# Antibody mutations against an alphaproteobacterial glycoside hydrolase

This site on a glycoside hydrolase from Alphaproteobacteria posed a problem of mixed charge. Arginines and aspartates lay close together across its loops and helices, so a side chain that attracted one could repel its neighbor. All structures and outcomes here were computed, and experiments might show different binding effects.

Target sequence: MARDEAGWDYCYNTQGTEGIDVEDAKYLYRRDKAREAGLLWGSYHFAGLEGSDGVRQADHYIGFVRPRDDEFICFDCEKHGTFENMRLFVERVRQRLGRYPAIYGRRLLRTLMHGNGESIVTRGILWYDEYPPPTYNLPRQSLPEGWDDWTLWQYTDGRSGPQPQVTPGAGRVDRSVFKGSSEALISAWPFARD

Starting antibody Fv: VH: EVQLVESGGVLVKPGGSLKLSCAASGFEFELFLMSWVRQTPEKRLEWVATISYGGDRTYYTDDVKGRFTVSRDNARNNLFLQMSHLRSEDTGIYYCSRLSIAFGLIFWGRGTTLTVSS VL: DIQMTQSPTSLSVSVGETVTITCRISENVFNKLAWYQQKEGKSPQLLVYAASKLADGVPSRFSGSGSGTQYSLKINSLQSEDFGNYYCQHIKPDRVTFGGGTKVEIK

In silico complex, binder last:
Amino acid sequence: MARDEAGWDYCYNTQGTEGIDVEDAKYLYRRDKAREAGLLWGSYHFAGLEGSDGVRQADHYIGFVRPRDDEFICFDCEKHGTFENMRLFVERVRQRLGRYPAIYGRRLLRTLMHGNGESIVTRGILWYDEYPPPTYNLPRQSLPEGWDDWTLWQYTDGRSGPQPQVTPGAGRVDRSVFKGSSEALISAWPFARD
Amino acid sequence: EVQLVESGGVLVKPGGSLKLSCAASGFEFELFLMSWVRQTPEKRLEWVATISYGGDRTYYTDDVKGRFTVSRDNARNNLFLQMSHLRSEDTGIYYCSRLSIAFGLIFWGRGTTLTVSS
Amino acid sequence: DIQMTQSPTSLSVSVGETVTITCRISENVFNKLAWYQQKEGKSPQLLVYAASKLADGVPSRFSGSGSGTQYSLKINSLQSEDFGNYYCQHIKPDRVTFGGGTKVEIK
Repeated sequence: MARDEAGWDYCYNTQGTEGIDVEDAKYLYRRDKAREAGLLWGSYHFAGLEGSDGVRQADHYIGFVRPRDDEFICFDCEKHGTFENMRLFVERVRQRLGRYPAIYGRRLLRTLMHGNGESIVTRGILWYDEYPPPTYNLPRQSLPEGWDDWTLWQYTDGRSGPQPQVTPGAGRVDRSVFKGSSEALISAWPFARD
Repeated sequence: EVQLVESGGVLVKPGGSLKLSCAASGFEFELFLMSWVRQTPEKRLEWVATISYGGDRTYYTDDVKGRFTVSRDNARNNLFLQMSHLRSEDTGIYYCSRLSIAFGLIFWGRGTTLTVSS
Repeated sequence: DIQMTQSPTSLSVSVGETVTITCRISENVFNKLAWYQQKEGKSPQLLVYAASKLADGVPSRFSGSGSGTQYSLKINSLQSEDFGNYYCQHIKPDRVTFGGGTKVEIK
């Protein structure tokens, strides 16, 4: 879930797929509800284990999610993934959808990007994940190599990081901020890069 | 490679009807909005119609509402424009184009020429 | 309805000159603005999207700028292949609007 500093929840991003064969059972329901509510919609693919081929992961994601041109698309390397599979995923998404996905992560992503900052992986925006102590309103650690700045910052998982951590009606959830105004967020969504 | 090929443009008398077609290939057709744009003899570009991903929403410029119907067949990658009550001001080159919210009208067909004249 | 006024209507210029085309819009379009080039006998082709970003394969002598209600396309050191018509365009899901066009021709 993402929102800017000036407004409430404008964006809803949820897991669509994982690895080469896992589908989120509630993806279509959440998408339909978000569309009814007029929210900006997006999905992410959770990276499979090292042996999960990056092209197959991309084809699985695209095949299940069928991301429309106005939907945010993202590769999530929070726990799993290799640089090669991430690059293959990104390349295949670019080939099939004509745009680059966003990349989400922090610790693993920083490791994967070491020495790889001039790759096609950085052609999409960064959705940076960091929960600093509650007294901070900005990320404190260096970004993964290849990005000069983040576009989305997931600042809390509902338990760690700055406030607010609770969404009225949804409870404790992952929350992100966009670097910009609500007008800029709406204008930039789905952050497609050619 | 993305390709868009329009067909069906001919000479038609005022009041007549005509269906234009656009064959699309080289991309995930159902994931994009599709538009018809026409170019007048004076070289102005005029948007005609847009159809949503699944075809459940259609949008028209005011001039053509009630006379034109845009439709799509996602299984066969085809876009259509059914036109009726044609007028001389409908004369022009009709392009089909893939509409991207982020990028605009990146890909255009070669166009098909409609002439509405006595 | 959005009104889009493109100026000038035409330009007569020499190779090597710098050209600026302006698009004025009746409301803030939040950089949802594109520029197109159409050469004689060809379909329009995208040059600039999101007000300032170049489409793939477009030479760096083209640039877009502006915000709010006023946008510009600039061609630095115009080349012989740059003659033709130029159009600005605003996009919404439910409506597409074009400027009236600018003809750029050899002096």

Numbering is sequential along each chain. Antibody residues carry VH or VL, and unprefixed residues belong to the target. The starting design was the first lead.

## VH Y53R and VL Y49F

VH Tyr53 in CDR-H2 lay against Arg68 and Asp70, hydrogen-bonding to the latter, while framework VL Tyr49 rested on Asp194. One would expect this mutant to bind far more weakly than the current lead. It had no reliable pose, though repulsion between VH Arg53 and Arg68 was a plausible factor.

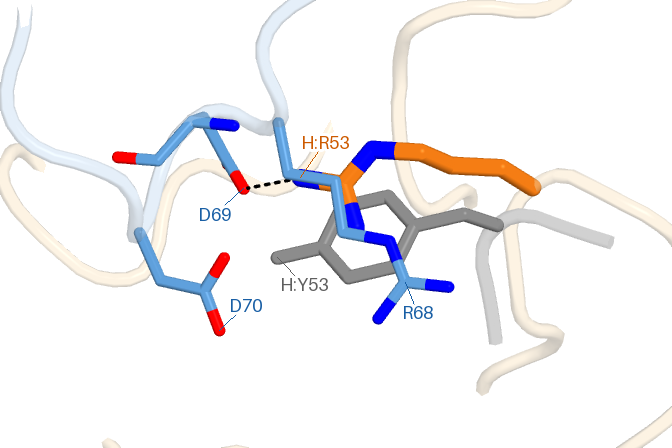
VH Y53R near Arg68, Asp69 and Asp70, with the old side chain gray, the new one orange and target residues blue. Only one of the repeated predictions is pictured each time, with dashes for its possible hydrogen bonds; the discussion ignores those that don't recur across predictions.

## VH L31I and VL D56P

VH Leu31 in CDR-H1 nestled against Arg66, Pro67 and Arg68 and made a backbone hydrogen bond with Asp69. VL Asp56 in CDR-L2 paired with Arg94 but sat near the like-charged Asp194. The predicted call was sharply reduced binding. The model could not place the mutant confidently, perhaps because isoleucine fitted differently or proline removed the salt bridge.

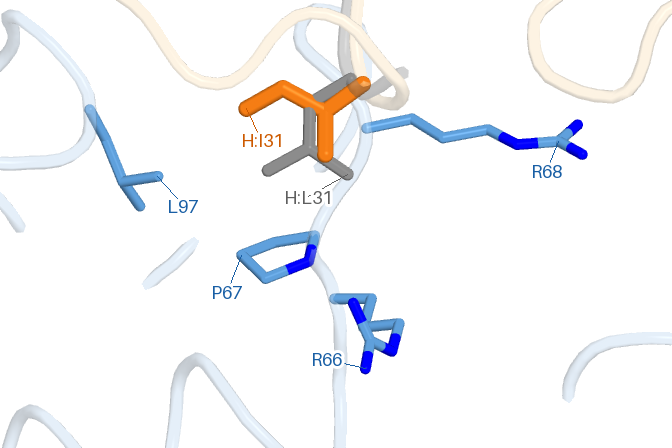
VH L31I near Arg66, Pro67 and Arg68.

## VH I101L, VH F103V and VL Y49R

In CDR-H3, the VH Ile101 backbone hydrogen-bonded to Asp69, and VH Phe103 covered Arg99, Ala192, Arg193 and Asp194. VL Tyr49 also touched Asp194. This mutant was likely a poorer binder than the current lead. VH Leu101 only grazed Asp69 and Asp70, and the smaller VH Val103 kept no steady contact. These losses apparently outweighed a new salt bridge from VL Arg49 to Asp194.

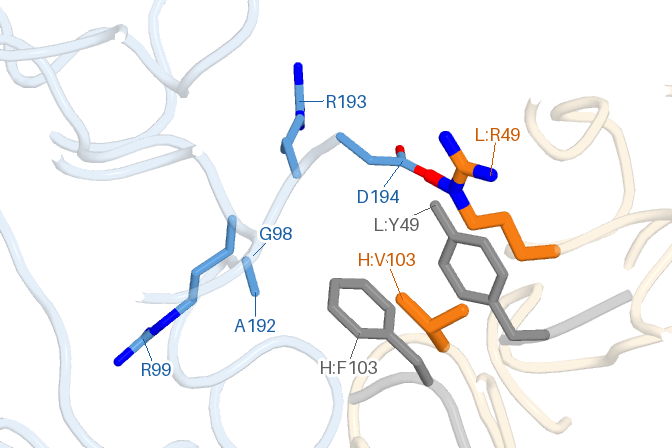
VH F103V and VL Y49R near Arg99, Ala192, Arg193 and Asp194.

## VH I101L and VL Y49F

VH Ile101 supplied a backbone bond to Asp69, and VL Tyr49 leaned on Asp194. Under these mutations, predicted affinity went down. VL Phe49 preserved the packing, whereas VH Leu101 again lost the bond, making it the likelier cause, although it was never tested alone.

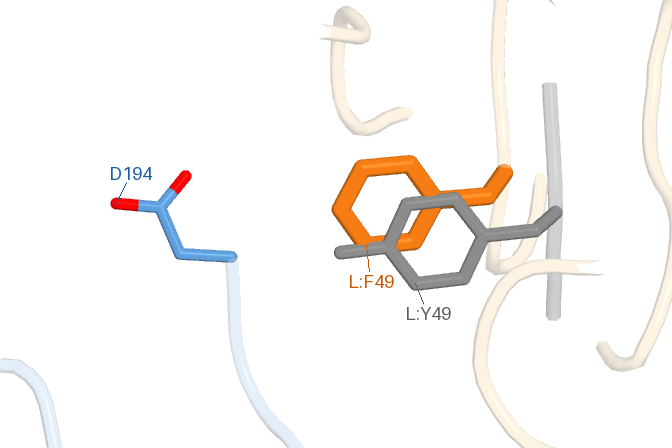
VL Y49F beside Asp194.

## VH L31K and VL F30Y

VH Leu31 contacted the Arg66 to Asp69 loop, and the backbone of VL Phe30 in CDR-L1 hydrogen-bonded to Ser187. Given these mutations, the model expected greatly diminished binding. No dependable pose emerged. Lysine may have been unwelcome between two target arginines.

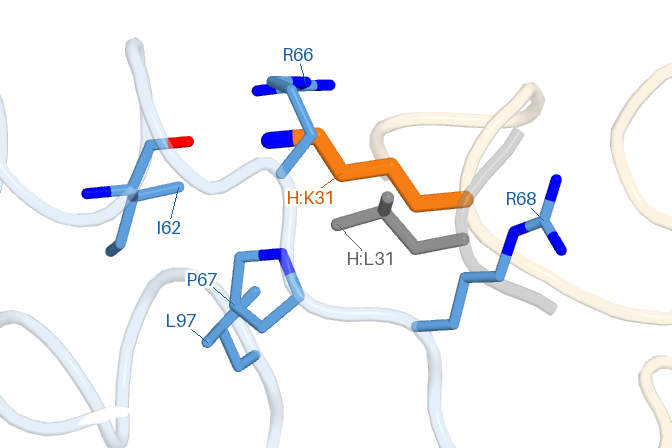
VH L31K, overlaid on the earlier pose, near Arg66, Pro67 and Arg68.

## VH E30G, VH G54Y and VH F103I

VH Glu30 in CDR-H1 formed a salt bridge with Arg66, VH Gly54 in CDR-H2 brushed Arg68, and VH Phe103 lay across Arg99 and Ala192 to Asp194. One would expect much weaker binding than with the current lead. The pose was uncertain, and the lost charge, added bulk or missing ring could each have mattered.

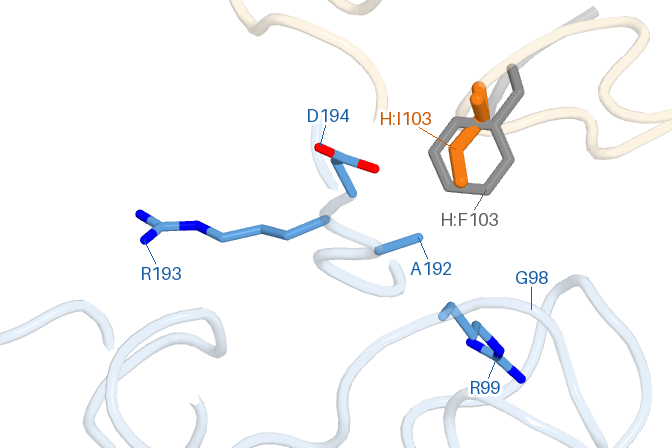
VH F103I near Arg99, Ala192, Arg193 and Asp194.

## VH E30R, VH S100T and VL D56N

VH Glu30 and VL Asp56 paired with Arg66 and Arg94, respectively, while VH Ser100 in CDR-H3 hydrogen-bonded to Asp69. The prediction was a steep reduction in binding. No convincing complex resulted, possibly because both acids were gone and a positive charge now faced Arg66.

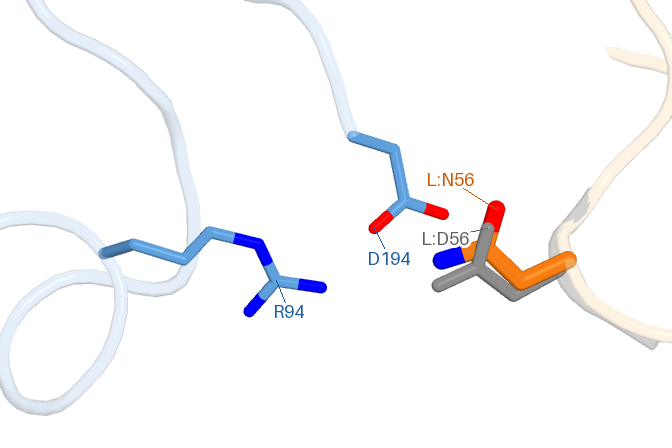
VL D56N, overlaid on the earlier pose, near Arg94 and Asp194.

## VH F32Y and VL K32R

VH Phe32 in CDR-H1 rested on Asp69. VL Lys32 in CDR-L1 touched Ser187 and hydrogen-bonded to its backbone. The mutant was likely a far poorer binder than the current lead. Without a trustworthy pose, contacts could not explain why such conservative mutations cost so much.

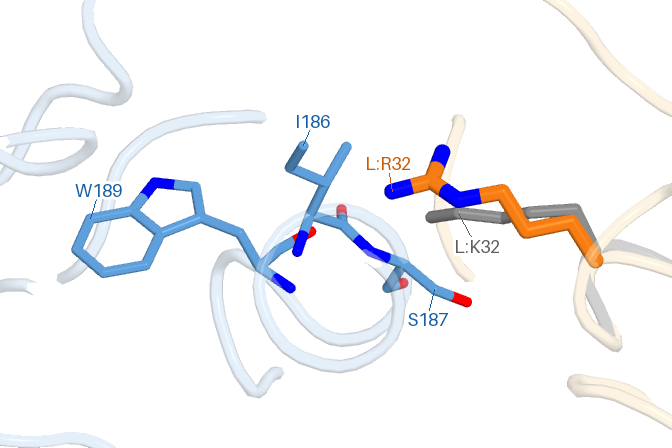
VL K32R, overlaid on the earlier pose, near Ile186, Ser187 and Trp189.

## VH L31S, VH Y53E and VH F103I

VH Leu31 and VH Tyr53 together covered Arg66 through Asp70, and VH Phe103 covered the patch around Arg193. Under these mutations, computed affinity fell steeply. The mutant's placement was unresolved, but shrinking three large side chains probably removed considerable packing.

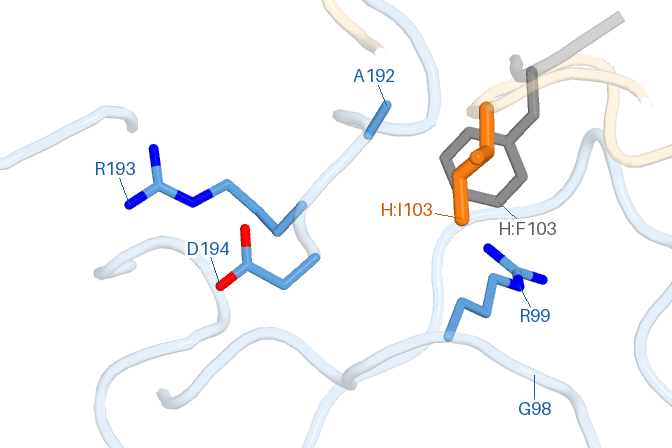
VH F103I beside Arg99, Ala192, Arg193 and Asp194.

## VH G54D and VH I106R

VH Gly54 scarcely reached Arg68, and VH Ile106 in CDR-H3 had no stable target contact. Given these mutations, the model expected improved binding, and the mutant became the current lead.

VH Asp54 formed a salt bridge with Arg68. VH Arg106 formed another with Asp194 and hydrogen-bonded to the Gly98 backbone, despite approaching the like-charged Arg94. VL Asp56 also exchanged its repulsion with Asp194 for a backbone hydrogen bond. Adding complementary charges at underused positions probably helped, though their contributions could not be separated.

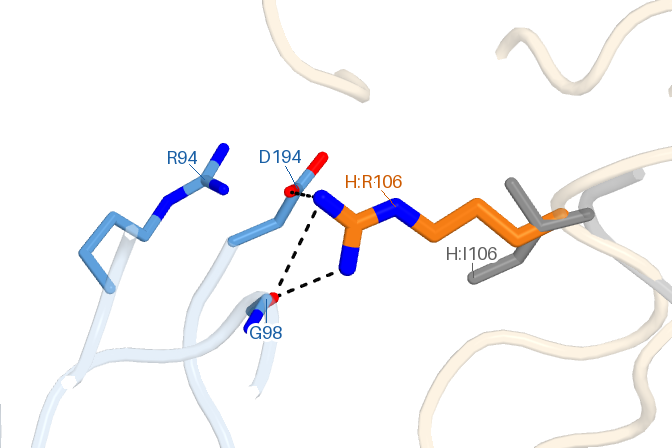
VH I106R near Arg94, Gly98 and Asp194.

## VH Y53L and VL Y49P

VH Tyr53 lay on Arg68 and Asp70, now hydrogen-bonding to the Asp70 backbone too. VL Tyr49 packed against Asp194 and bonded to its backbone. One would expect this mutant to bind much more weakly than the current lead. It lacked a credible pose, perhaps because neither replacement offered tyrosine's aromatic ring or hydroxyl.

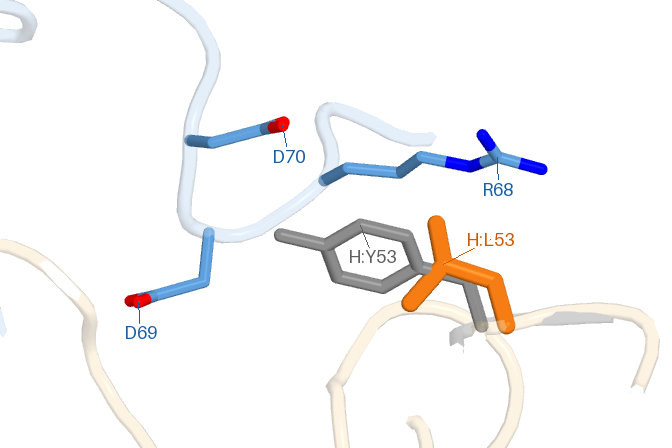
VH Y53L, overlaid on the earlier pose, near Arg68, Asp69 and Asp70.

## VH E30S and VH L31N

VH Glu30 paired with Arg66, and VH Leu31 fitted against Arg66, Pro67 and Arg68. The predicted call was heavily reduced binding, with no well-defined pose. Like the earlier replacements at these positions, these plausibly disturbed a fit that relied on an acid and leucine's shape.

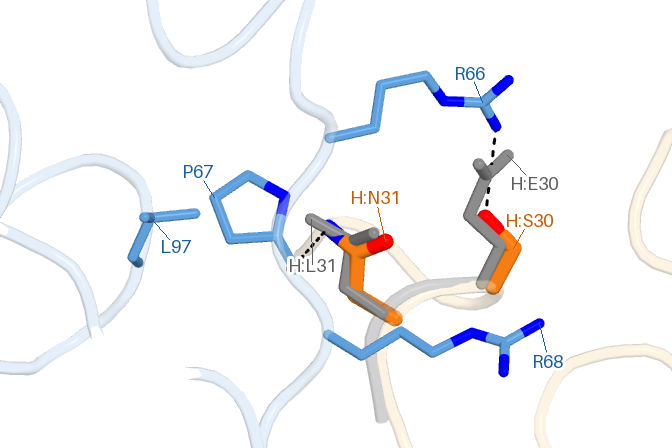
VH E30S and VH L31N near Arg66, Pro67 and Arg68.

## VH E28D, VH E30D and VH R57K

In CDR-H1, VH Glu28 bridged Arg66 and Arg96, and VH Glu30 paired with Arg66. VH Arg57 in CDR-H2 had no lasting target contact. This mutant was likely a better binder and became the current lead.

Both aspartates kept the salt bridges, VH Asp28 added packing against Arg66, and VH Lys57 stayed out of contact. Shorter acids may have held the arginines more snugly, but no mutation was isolated.

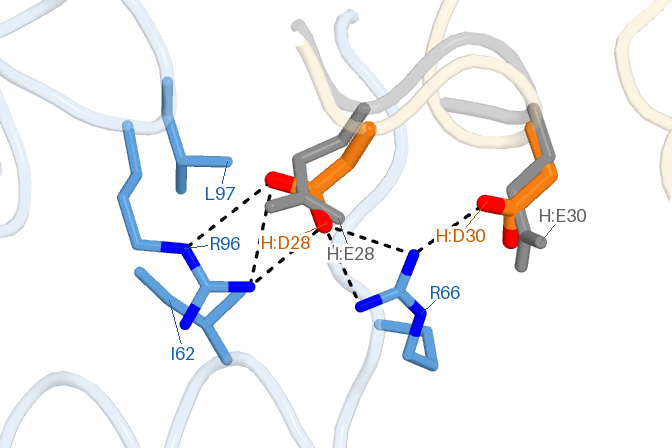
VH E28D and VH E30D near Arg66 and Arg96.

## VL F30Y and VL K53N

VL Phe30 by now only skimmed Ser187, and VL Lys53 in CDR-L2 sat near the like-charged Arg193. Under these mutations, predicted affinity held about steady, and the lead was retained. VL Tyr30 made a backbone hydrogen bond to Ser187, and VL Asn53 removed the repulsion, but both interactions appeared to matter little.

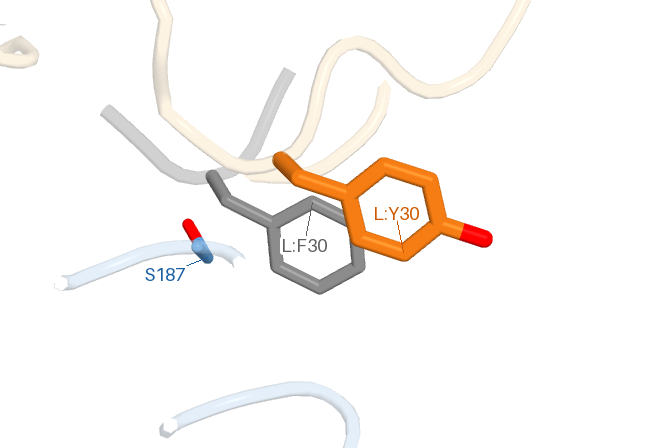
VL F30Y beside Ser187.

## VL F30Y and VL V96P

VL Phe30 lightly touched Ser187, while VL Val96 in CDR-L3 had no steady contact. Given these mutations, the model expected essentially unaltered binding, so the lead stood. VL Tyr30 again bonded through its backbone, VL Pro96 stayed clear, and VH Ile101 gained packing on Asp70. The additions were presumably too minor to register.

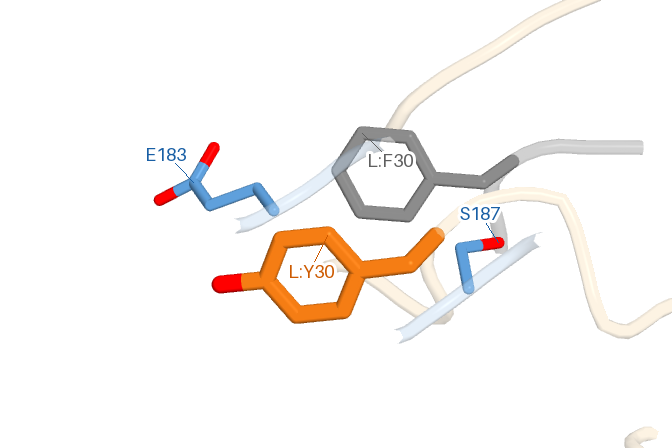
VL F30Y near Glu183 and Ser187.

## VH S52N and VL F30Y

VH Ser52 in CDR-H2 had no persistent contact, and VL Phe30 grazed Ser187. One would expect this mutant to bind about as tightly as the current lead, which was kept. Neither replacement added a contact. The repeated tolerance of VL F30Y also suggested that VH L31K had caused their earlier joint loss.

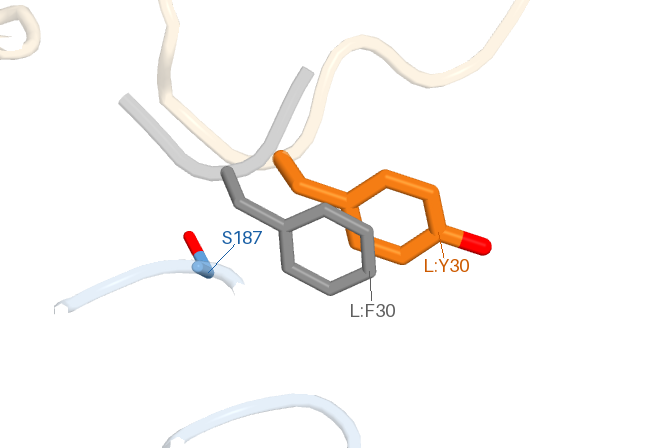
VL F30Y next to Ser187.

## The final design and the target's preferences

The best design carried VH E28D, E30D, G54D, R57K and I106R. It had a confidently modelled interface and was predicted to bind far better than the start.

Final sequence: VH: EVQLVESGGVLVKPGGSLKLSCAASGFDFDLFLMSWVRQTPEKRLEWVATISYDGDKTYYTDDVKGRFTVSRDNARNNLFLQMSHLRSEDTGIYYCSRLSIAFGLRFWGRGTTLTVSS VL: DIQMTQSPTSLSVSVGETVTITCRISENVFNKLAWYQQKEGKSPQLLVYAASKLADGVPSRFSGSGSGTQYSLKINSLQSEDFGNYYCQHIKPDRVTFGGGTKVEIK

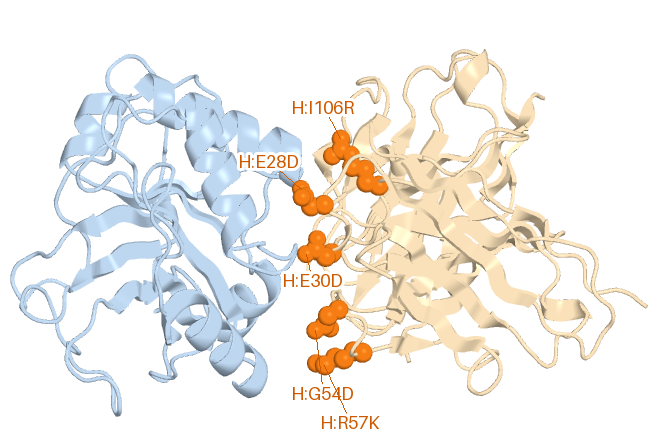
The final complex, with the target pale blue, the antibody pale orange and side chains differing from the start as orange spheres.

The predictions favored acids facing the target's arginines: VH Asp28 at Arg66 and Arg96, VH Asp30 at Arg66, and VH Asp54 at Arg68. They also favored a positive partner for Asp194, supplied by VH Arg106.

Around those charges, the preferred designs kept VH Leu31, VH Phe32, VH Tyr53 and VH Ser100 for packing and hydrogen bonds along Arg66 to Asp70. Aromatic VH Phe103 covered Arg99 and Ala192 to Asp194, VL Tyr49 rested on Asp194, and VL Lys32 bonded to Ser187.

Although mutations always came in combinations, the predictions argued against replacing VH Leu31 or VH Ile101, removing the rings of VH Tyr53 or VH Phe103, losing the acid at VH 30, or placing positive charges beside Arg66 and Arg68. Peripheral mutations at VL 30, VL 53, VL 96 and VH 52 were tolerated without predicted gain.